Student: The target is a CENP-V/GFA domain-containing protein: MSPSPAPETHEGVCACGLIRYRLTGPPLFVHCCHCRACQRESGAAFAVNAMYESDRVHLLPRPSTDNSTSTTATAELDTHDLPTQSGRPQRLSRCPSCKIVLWSLYGDNSDYVRFIRVGTLAEPGVMPPDAHIFVGRKAPWVVLPEGARVFDEFYDREEAWPEETKQRMAQVAEKKRRDREPVKGMEGAKI

The starting minibinder is: VSDLDKDDYTAGELFDILVTSDDKELQKNAIATYNLADDPSPAAKRRRAQLRREITAKLRAAAAQ

Structure prediction before any mutation:
């Protein structure tokens, strides 16, 4: 234990070890989604995602290896757009080697929040779900813990989010508002 | 078989609305879409199509801001 409190961090890794990441601080909120789309996307009985501000998610350099050409460079993720009707892309960020999804990104929030696939944490058990959602589609053989917060659909954010989560999301909203304002001397991006 | 019609917003799109939008009507419409997902009746299909149009209009208005 350090002589002073260290900031809370969590590390994760893909299945093959190529992609490593660190999360700073606690999650905003952890969802266990039982809907059929989440089951199909994950290939599992449900998907557990930890919501984080995007600037709290850090790719790490690969561990040093004994190979003669090893470097400490950070490997790039494969990010794939899933088609949507809204034109707001859903993006899955995958290891380019083992193809495991590390996080998902949605629409115009891609630079602000991410949904980290909890199963890729070094210690997934440190982030139990804060809510189980869309449980009307839960696999019948899945048993939820006593006292779990369970929703047939979705929760009311004002009631369900801790005050810290509300404050952190308010800061995200302010950052997004500032980024969308015209900057002084704006160059007019042509892309 | 899909829980939602091919033309409906996906579960992921609806989830993004529920978590990140401050528009209470968008959130309510997203939940209503989920509630109708398994109802094959023609009335439910018409209601989902109506909800889809309302969500699209609100998202387009928000993008123009």
């Amino acid at each position: 234990m350090s002589p002073s409190p260290a900031p809370e961090t969590h590390e994760g890794v893909c299945a093959c070890g190529l992609i490593r990441y660190r999360l700073t601080g606690p999650p905003l909120f952890v969802h266990c989604c039982h809907c059929r789309a989440c089951q199909r996307e994950s290939g599992a009985a449900f998907a557990v995602n930890a919501m984080y501000e995007s600037d709290r998610v850090h790719l790490l350099p690969r561990p040093s290896t004994d190979n003669s050409t090893s470097t400490t460079a950070t490997a790039e993720l494969d990010t794939h757009d899933l088609p949507t009707q809204s034109g707001r892309p859903q993006r899955l960020s995958r290891c380019p080697s083992c193809k495991i999804v590390l996080w998902s990104l949605y629409g115009d929030n891609s630079d602000y929040v991410r949904f980290i696939r909890v199963g890729t944490l070094a210690e997934p058990g440190v982030m139990p779900p804060d809510a189980h959602i869309f449980v009307g589609r839960k696999a019948p053989w899945v048993v939820l813990p006593e006292g779990a917060r369970v929703f047939d659909e979705f929760y009311d954010r004002e009631e369900a989010w801790p005050e810290e989560t509300k404050q952190r999301m308010a800061q995200v909203a302010e950052k997004k508002r500032r980024d969308r304002e015209p900057v002084k001397g704006m160059e007019g991006a042509k892309i | 078989v899909s829980d939602l019609d091919k033309d409906d917003y996906t579960a992921g799109e609806l989830f993004d609305i529920l978590v990140t939008s401050d528009d209470k009507e968008l959130q309510k419409n997203a939940i209503a879409t989920y509630n109708l997902a398994d109802d094959p009746s023609p009335a439910a299909k018409r209601r989902r199509a109506q909800l889809r149009r309302e969500i699209t209009a609100k998202l387009r208005a928000a993008a123009a801001q």

Every structure and binding outcome here is a computed prediction, with nothing measured.

Does F15Y with L18Q strengthen the binder's hold on the target?

Tutor: No, predicted binding gets weaker. In the binder's first helix, F15 rests against the target's H31, F115, I133 and F154, and L18 against its F134 and F154. The variant cannot be placed reliably. Polar groups probably suit this oily surface poorly, though either mutation could be responsible. The start remains the running best.

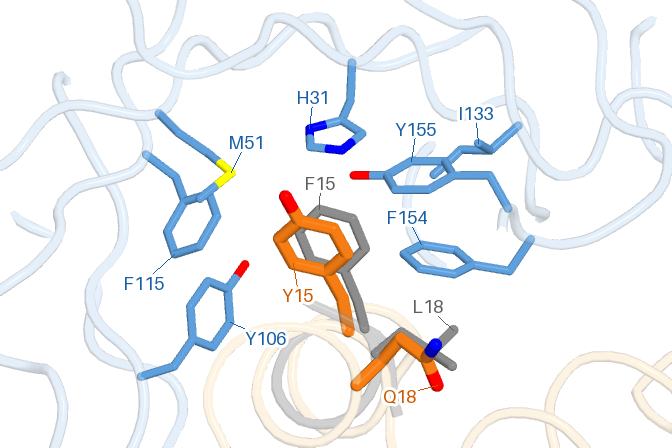
F15Y and L18Q, with old side chains in gray, new ones in orange and target residues, including H31, F115, I133 and F154, in blue. In every panel, a dashed line is a polar contact in that particular model; the discussion ignores those that don't recur across predictions.

Student: Does Y34I leave binding intact?

Tutor: Yes, and it is predicted to improve it. Tyrosine in the binder's second helix touches target F134, while isoleucine touches both F134 and C35. A compact, branched hydrocarbon seems to fit here better than a ring with a hydroxyl. Y34I is carried forward.

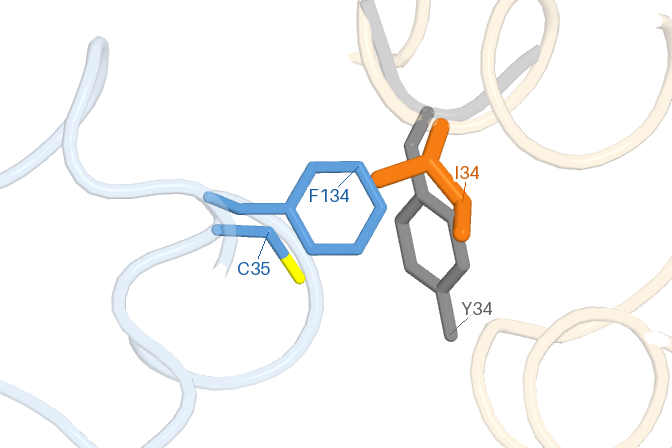
Y34I beside target C35 and F134, with the old binder laid onto the new pose.

Student: Where does I17P belong: stronger binder, weaker binder or no change?

Tutor: Weaker binder, as modelled. Neither residue has a steady target contact, but binder F15 shifts from the target's H31 and F154 toward its C33, C38 and F134. Proline lacks the backbone hydrogen a helix needs, so it may distort the first helix. I17 stays.

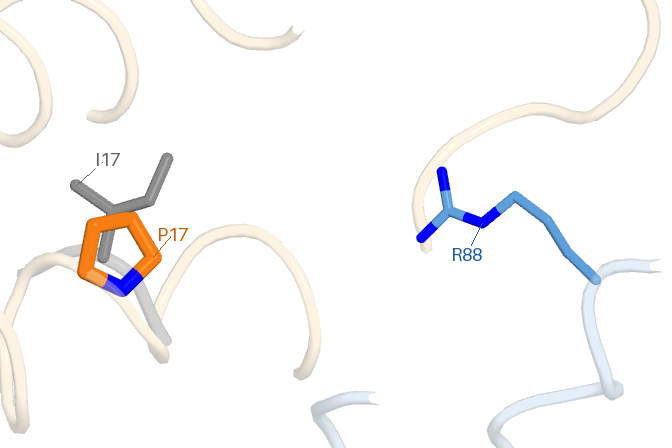
I17P, shown with target R88.

Student: Is binding impaired by L18R with L59I?

Tutor: Yes, the predicted loss is large. Binder L18 lies against target F134 and F154, whereas L59, in the third helix, has no steady contact in the running best. With both changed, no dependable bound arrangement emerges, and the pair is dropped.

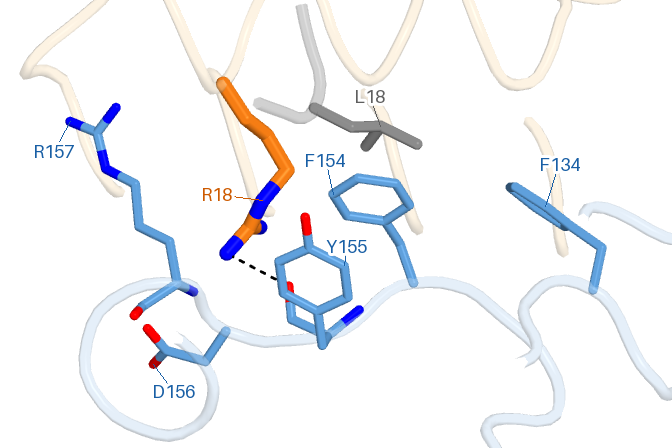
L18R from the paired variant, with target F134, F154 and R157.

Student: Does L18R alone strengthen the hold?

Tutor: No, predicted binding is again far weaker, with the binder's placement uncertain. L18R is therefore enough to do the damage without L59I. The likely cause is the cost of burying a charge against two target phenylalanines, which agrees with the setback when polar glutamine is present. L18 stays.

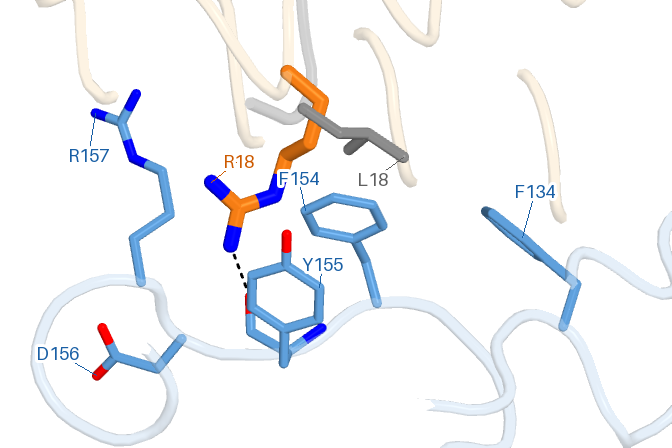
L18R alone, with target F134, F154 and R157.

Student: Does binding survive D16M?

Tutor: Yes, and the model has it improving. Aspartate in the first helix touches target Y106 and hydrogen-bonds to N109. Methionine gives up that bond, still touches both, and also reaches the target's V113 and F115. The added nonpolar packing apparently outweighs the lost bond. D16M joins the running best.

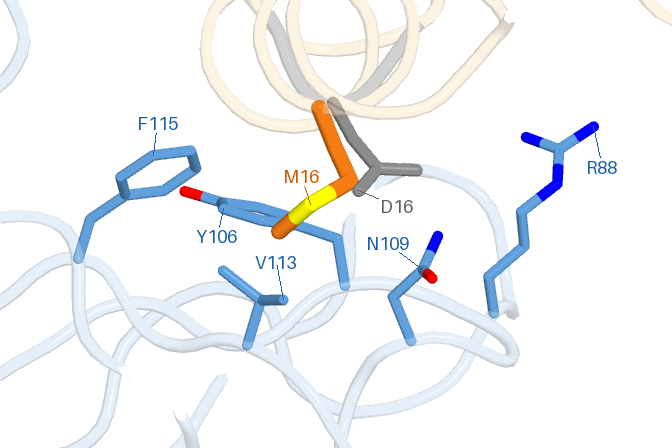
D16M among target Y106, N109, V113 and F115.

Student: How would you sort F15M with N35L: stronger, weaker or unchanged?

Tutor: Stronger, by prediction. Binder M15 keeps the target's F115, I133 and F154 but loses H31. In the second helix, L35 trades a hydrogen bond to target E153 for packing against E153 and F134, and retains a backbone hydrogen bond to R137. Binder L18 loses touch with F134. Leucine 35 may cover that aromatic patch well, but neither mutation can be credited alone. Both are kept.

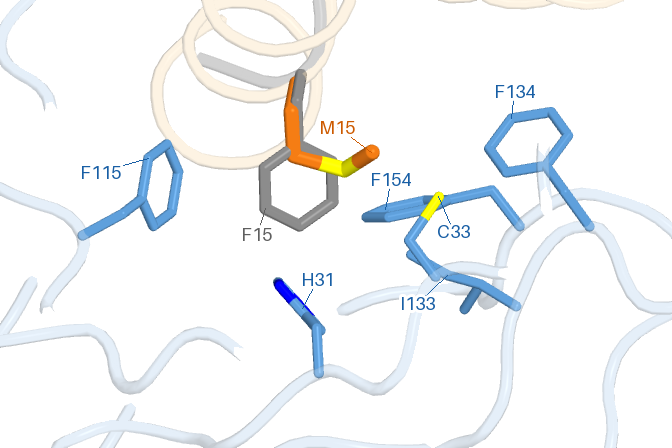
F15M with target H31, F115, I133 and F154.

Student: Do G12F and D22E together impair binding?

Tutor: Yes, severely, according to the prediction. G12 in the first helix only grazes target Y106 and F115, while phenylalanine pushes in among the target's E41, N49, Q90, S104, F115 and R117. Binder loop position 22 keeps its salt bridge to target R157. I suspect the bulky ring in largely polar surroundings, though it is not isolated here. More contacts need not mean a better fit, and neither mutation is kept.

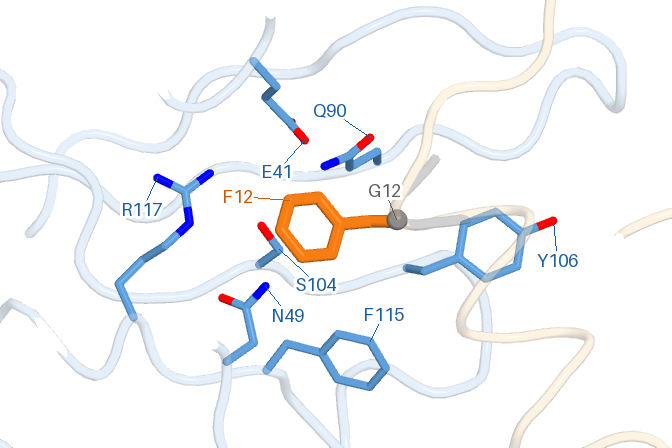
G12F among target E41, N49, Q90, S104, F115 and R117.

Student: Does V19W with I34V tighten the binder's grip?

Tutor: No, computed binding weakens. V19 in the first helix meets target M51, F115 and W161. Tryptophan loses F115, adds the target's L28, F29, H31 and M169, and hydrogen-bonds to its Y155. Meanwhile, binder M15 slips off target I133 and F154, and V34 keeps the same partners as I34. The large ring may displace neighboring packing, though the shorter valine could also contribute. The running best stands.

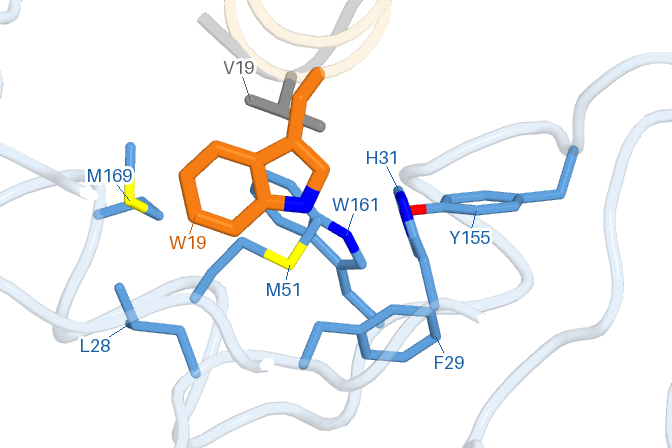
V19W with target L28, F29, H31, M51, Y155, W161 and M169.

Student: Does S21E leave binding intact?

Tutor: Yes, predicted binding is essentially untouched. This binder loop residue makes a backbone hydrogen bond to target R157 either way, which may be why the side chain matters little. S21 stays.

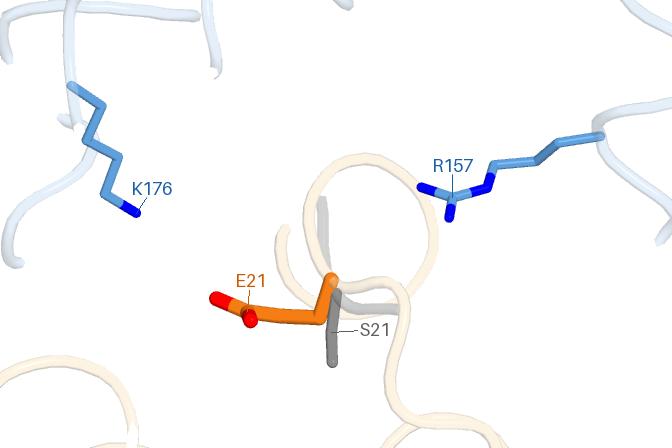
S21E with target R157 and K176.

Student: Is K6Q a stronger binder, a weaker one or no change?

Tutor: No change is expected. Lysine in the binder's opening loop has no steady partner, and glutamine touches target Q85. A contact between flexible polar side chains may be worth little, and the mutation is not adopted.

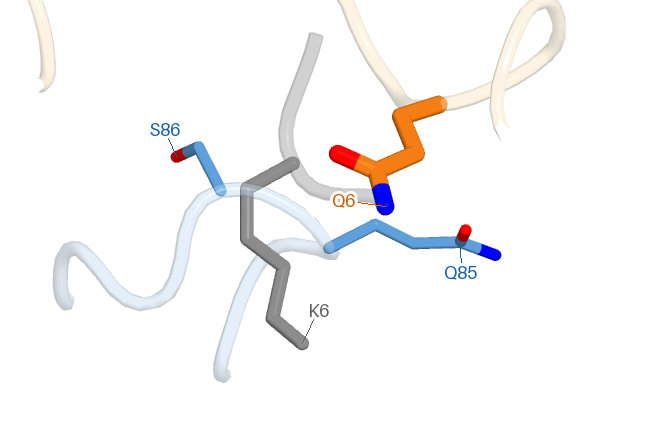
K6Q near target Q85 and S86, with the old binder laid onto the new pose.

Student: Is binding impaired by A63E?

Tutor: Yes, impaired in the model. Alanine in the third helix just brushes target R180. Glutamate puts a negative charge near the target's D108, so repulsion is a plausible cause, even at the edge of the interface. A63 stays.

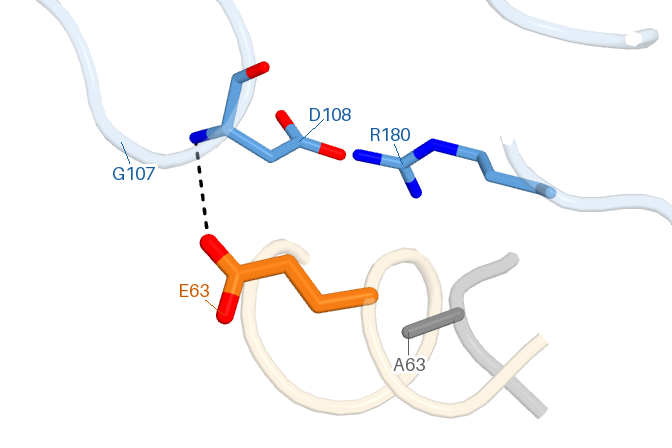
A63E with target G107, D108 and R180.

Student: Do the binder mutations T10S and A37F strengthen its hold?

Tutor: Yes, they strengthen predicted binding. Both sit in loops. Position 10 exchanges contact with target R91 for a hydrogen bond to target Q90. At binder position 37, alanine scarcely reaches the target's own A37, while phenylalanine lies against its R36, A37 and R40. Binder D38 loses a salt bridge to target R137. Aromatic rings can pack well along arginines, but the new hydrogen bond may help too. Both mutations enter the running best.

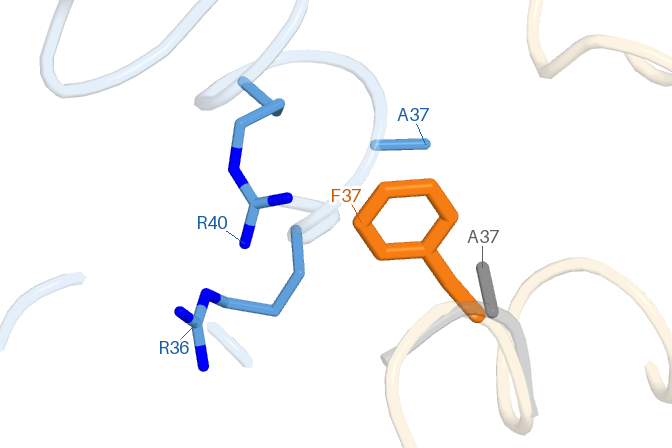
Binder A37F against target R36, A37 and R40.

Student: Does binding hold up with K6N and L35Y?

Tutor: Yes, it is predicted to stay about level. Binder position 6 remains marginal, skimming target Q85 instead of R88. Y35 keeps target E153 and the backbone bond to R137, and exchanges F134 for packing against G136 and R137. Binder V19 loses target F115. Gains and losses may cancel, and neither mutation is carried forward.

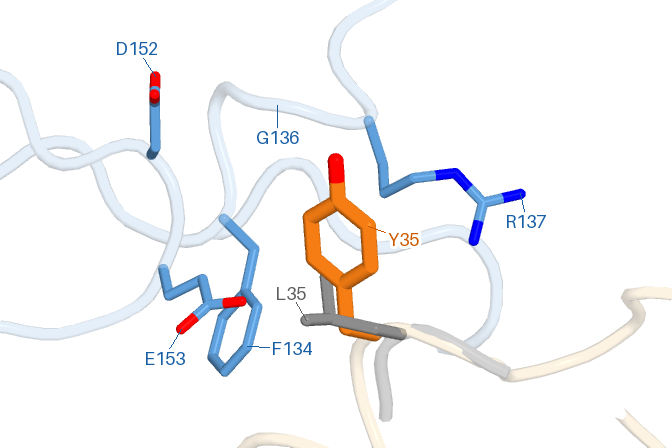
L35Y with target F134, G136, R137 and E153.

Student: Which bin takes G12W with F37S: stronger, weaker or no change?

Tutor: Weaker, as computed. Binder W12 presses against target Q90 and Y106. S37 gives up the ring's contacts with target R36, A37 and R40 for a hydrogen bond to R137. Binder D38 regains its salt bridge to R137, but Y9 and E13 lose target R88. Bulk at 12, the missing ring at 37, or both could explain it. The running best is unchanged.

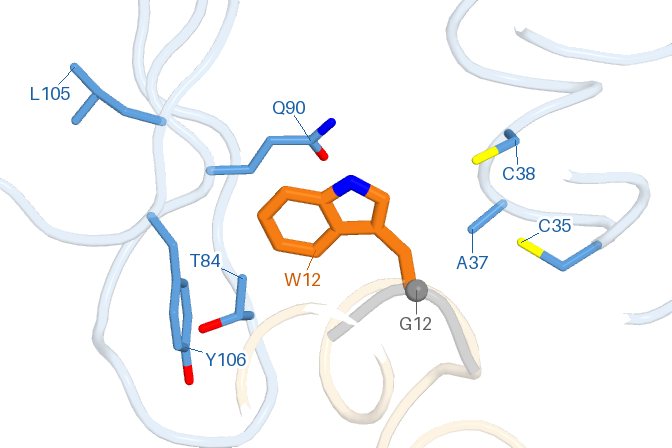
G12W with target residues including Q90 and Y106, with the old binder laid onto the new pose.

Student: Does R52Y impair binding?

Tutor: No, predicted binding is preserved. Arginine in the third helix has no steady contact. Tyrosine touches target Q85 and hydrogen-bonds to the backbone of Q85 and S86. However, binder Y9 and E13 let go of target R88, perhaps offsetting the gain. R52 stays.

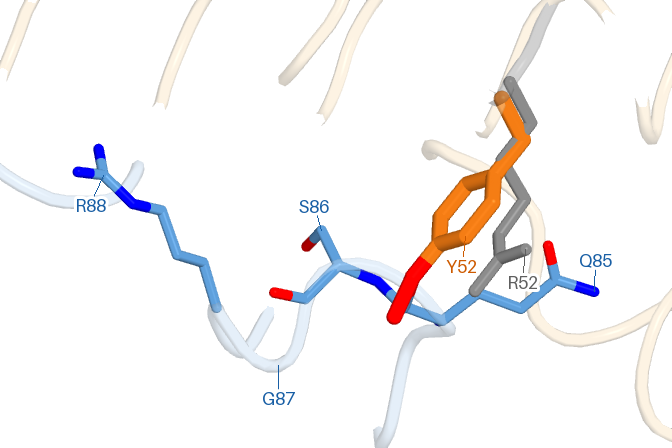
R52Y beside target Q85, S86, G87 and R88.

Student: Does Y9H with D38E strengthen the hold?

Tutor: No, modelled binding stays roughly where it is. In the binder's loops, Y9 leans on target R88, whereas histidine finds no steady partner. E38 forms a salt bridge with target R40, which the shorter aspartate hardly reaches. The effects may balance, and neither mutation is kept.

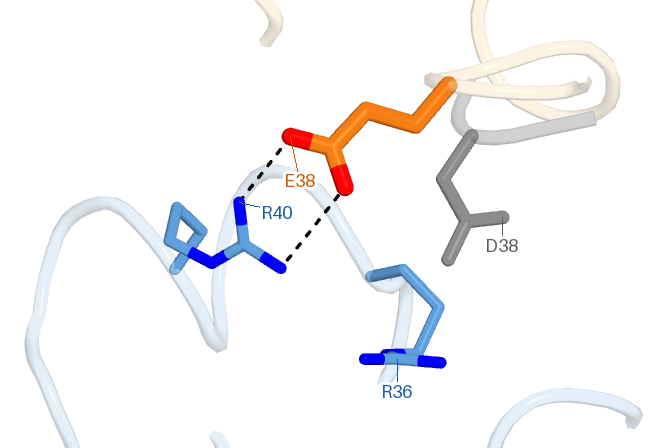
D38E with target R36 and R40.

Student: Which variant is best overall?

Tutor: The one carrying T10S, F15M, D16M, Y34I, N35L and A37F. It is predicted to bind far better than the start, and its interface is modelled with confidence.

Its sequence is: VSDLDKDDYSAGELMMILVTSDDKELQKNAIATILLFDDPSPAAKRRRAQLRREITAKLRAAAAQ

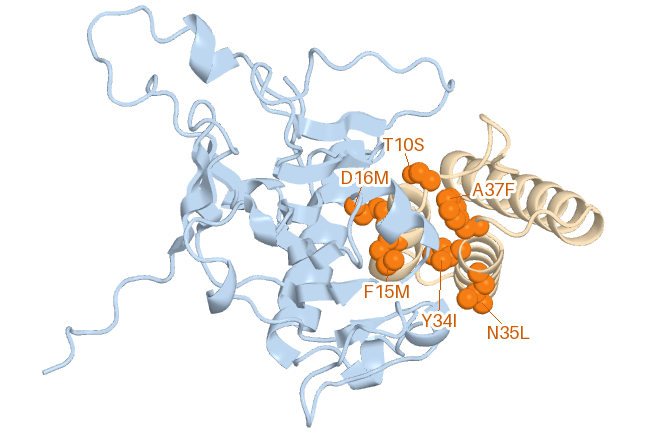
The whole final complex, with the target in pale blue, the binder in pale orange and side chains that differ from the start as orange spheres.

Student: What does this target want from a binder?

Tutor: The predictions favor a core of medium-sized nonpolar side chains. In the binder's first helix, M15, L18 and V19 together cover the target's M51, F115, I133, F154 and W161, while M16 reaches its Y106, V113 and F115. In the second helix, I31, I34 and L35 gather around target F134. Methionine at 16 and isoleucine at 34 have the clearest support, since each improves predicted binding on its own.

Around that core, the favored design has an aromatic ring at 37 against target R36 and R40, and a small hydroxyl at 10 bonded to target Q90, though their benefit is seen only as a pair. Acidic binder residues E13 and D22 form salt bridges with target R88 and R157, respectively, and backbone hydrogen bonds also hold both arginines.

The predictions argue against arginine at binder position 18, proline at 17 and a negative charge at 63 near target D108. Paired mutations suggest, less firmly, keeping position 12 small, avoiding tryptophan at 19 and keeping polar groups away from 15 and 18. Extra contacts appear to offer little when they disturb those already in place.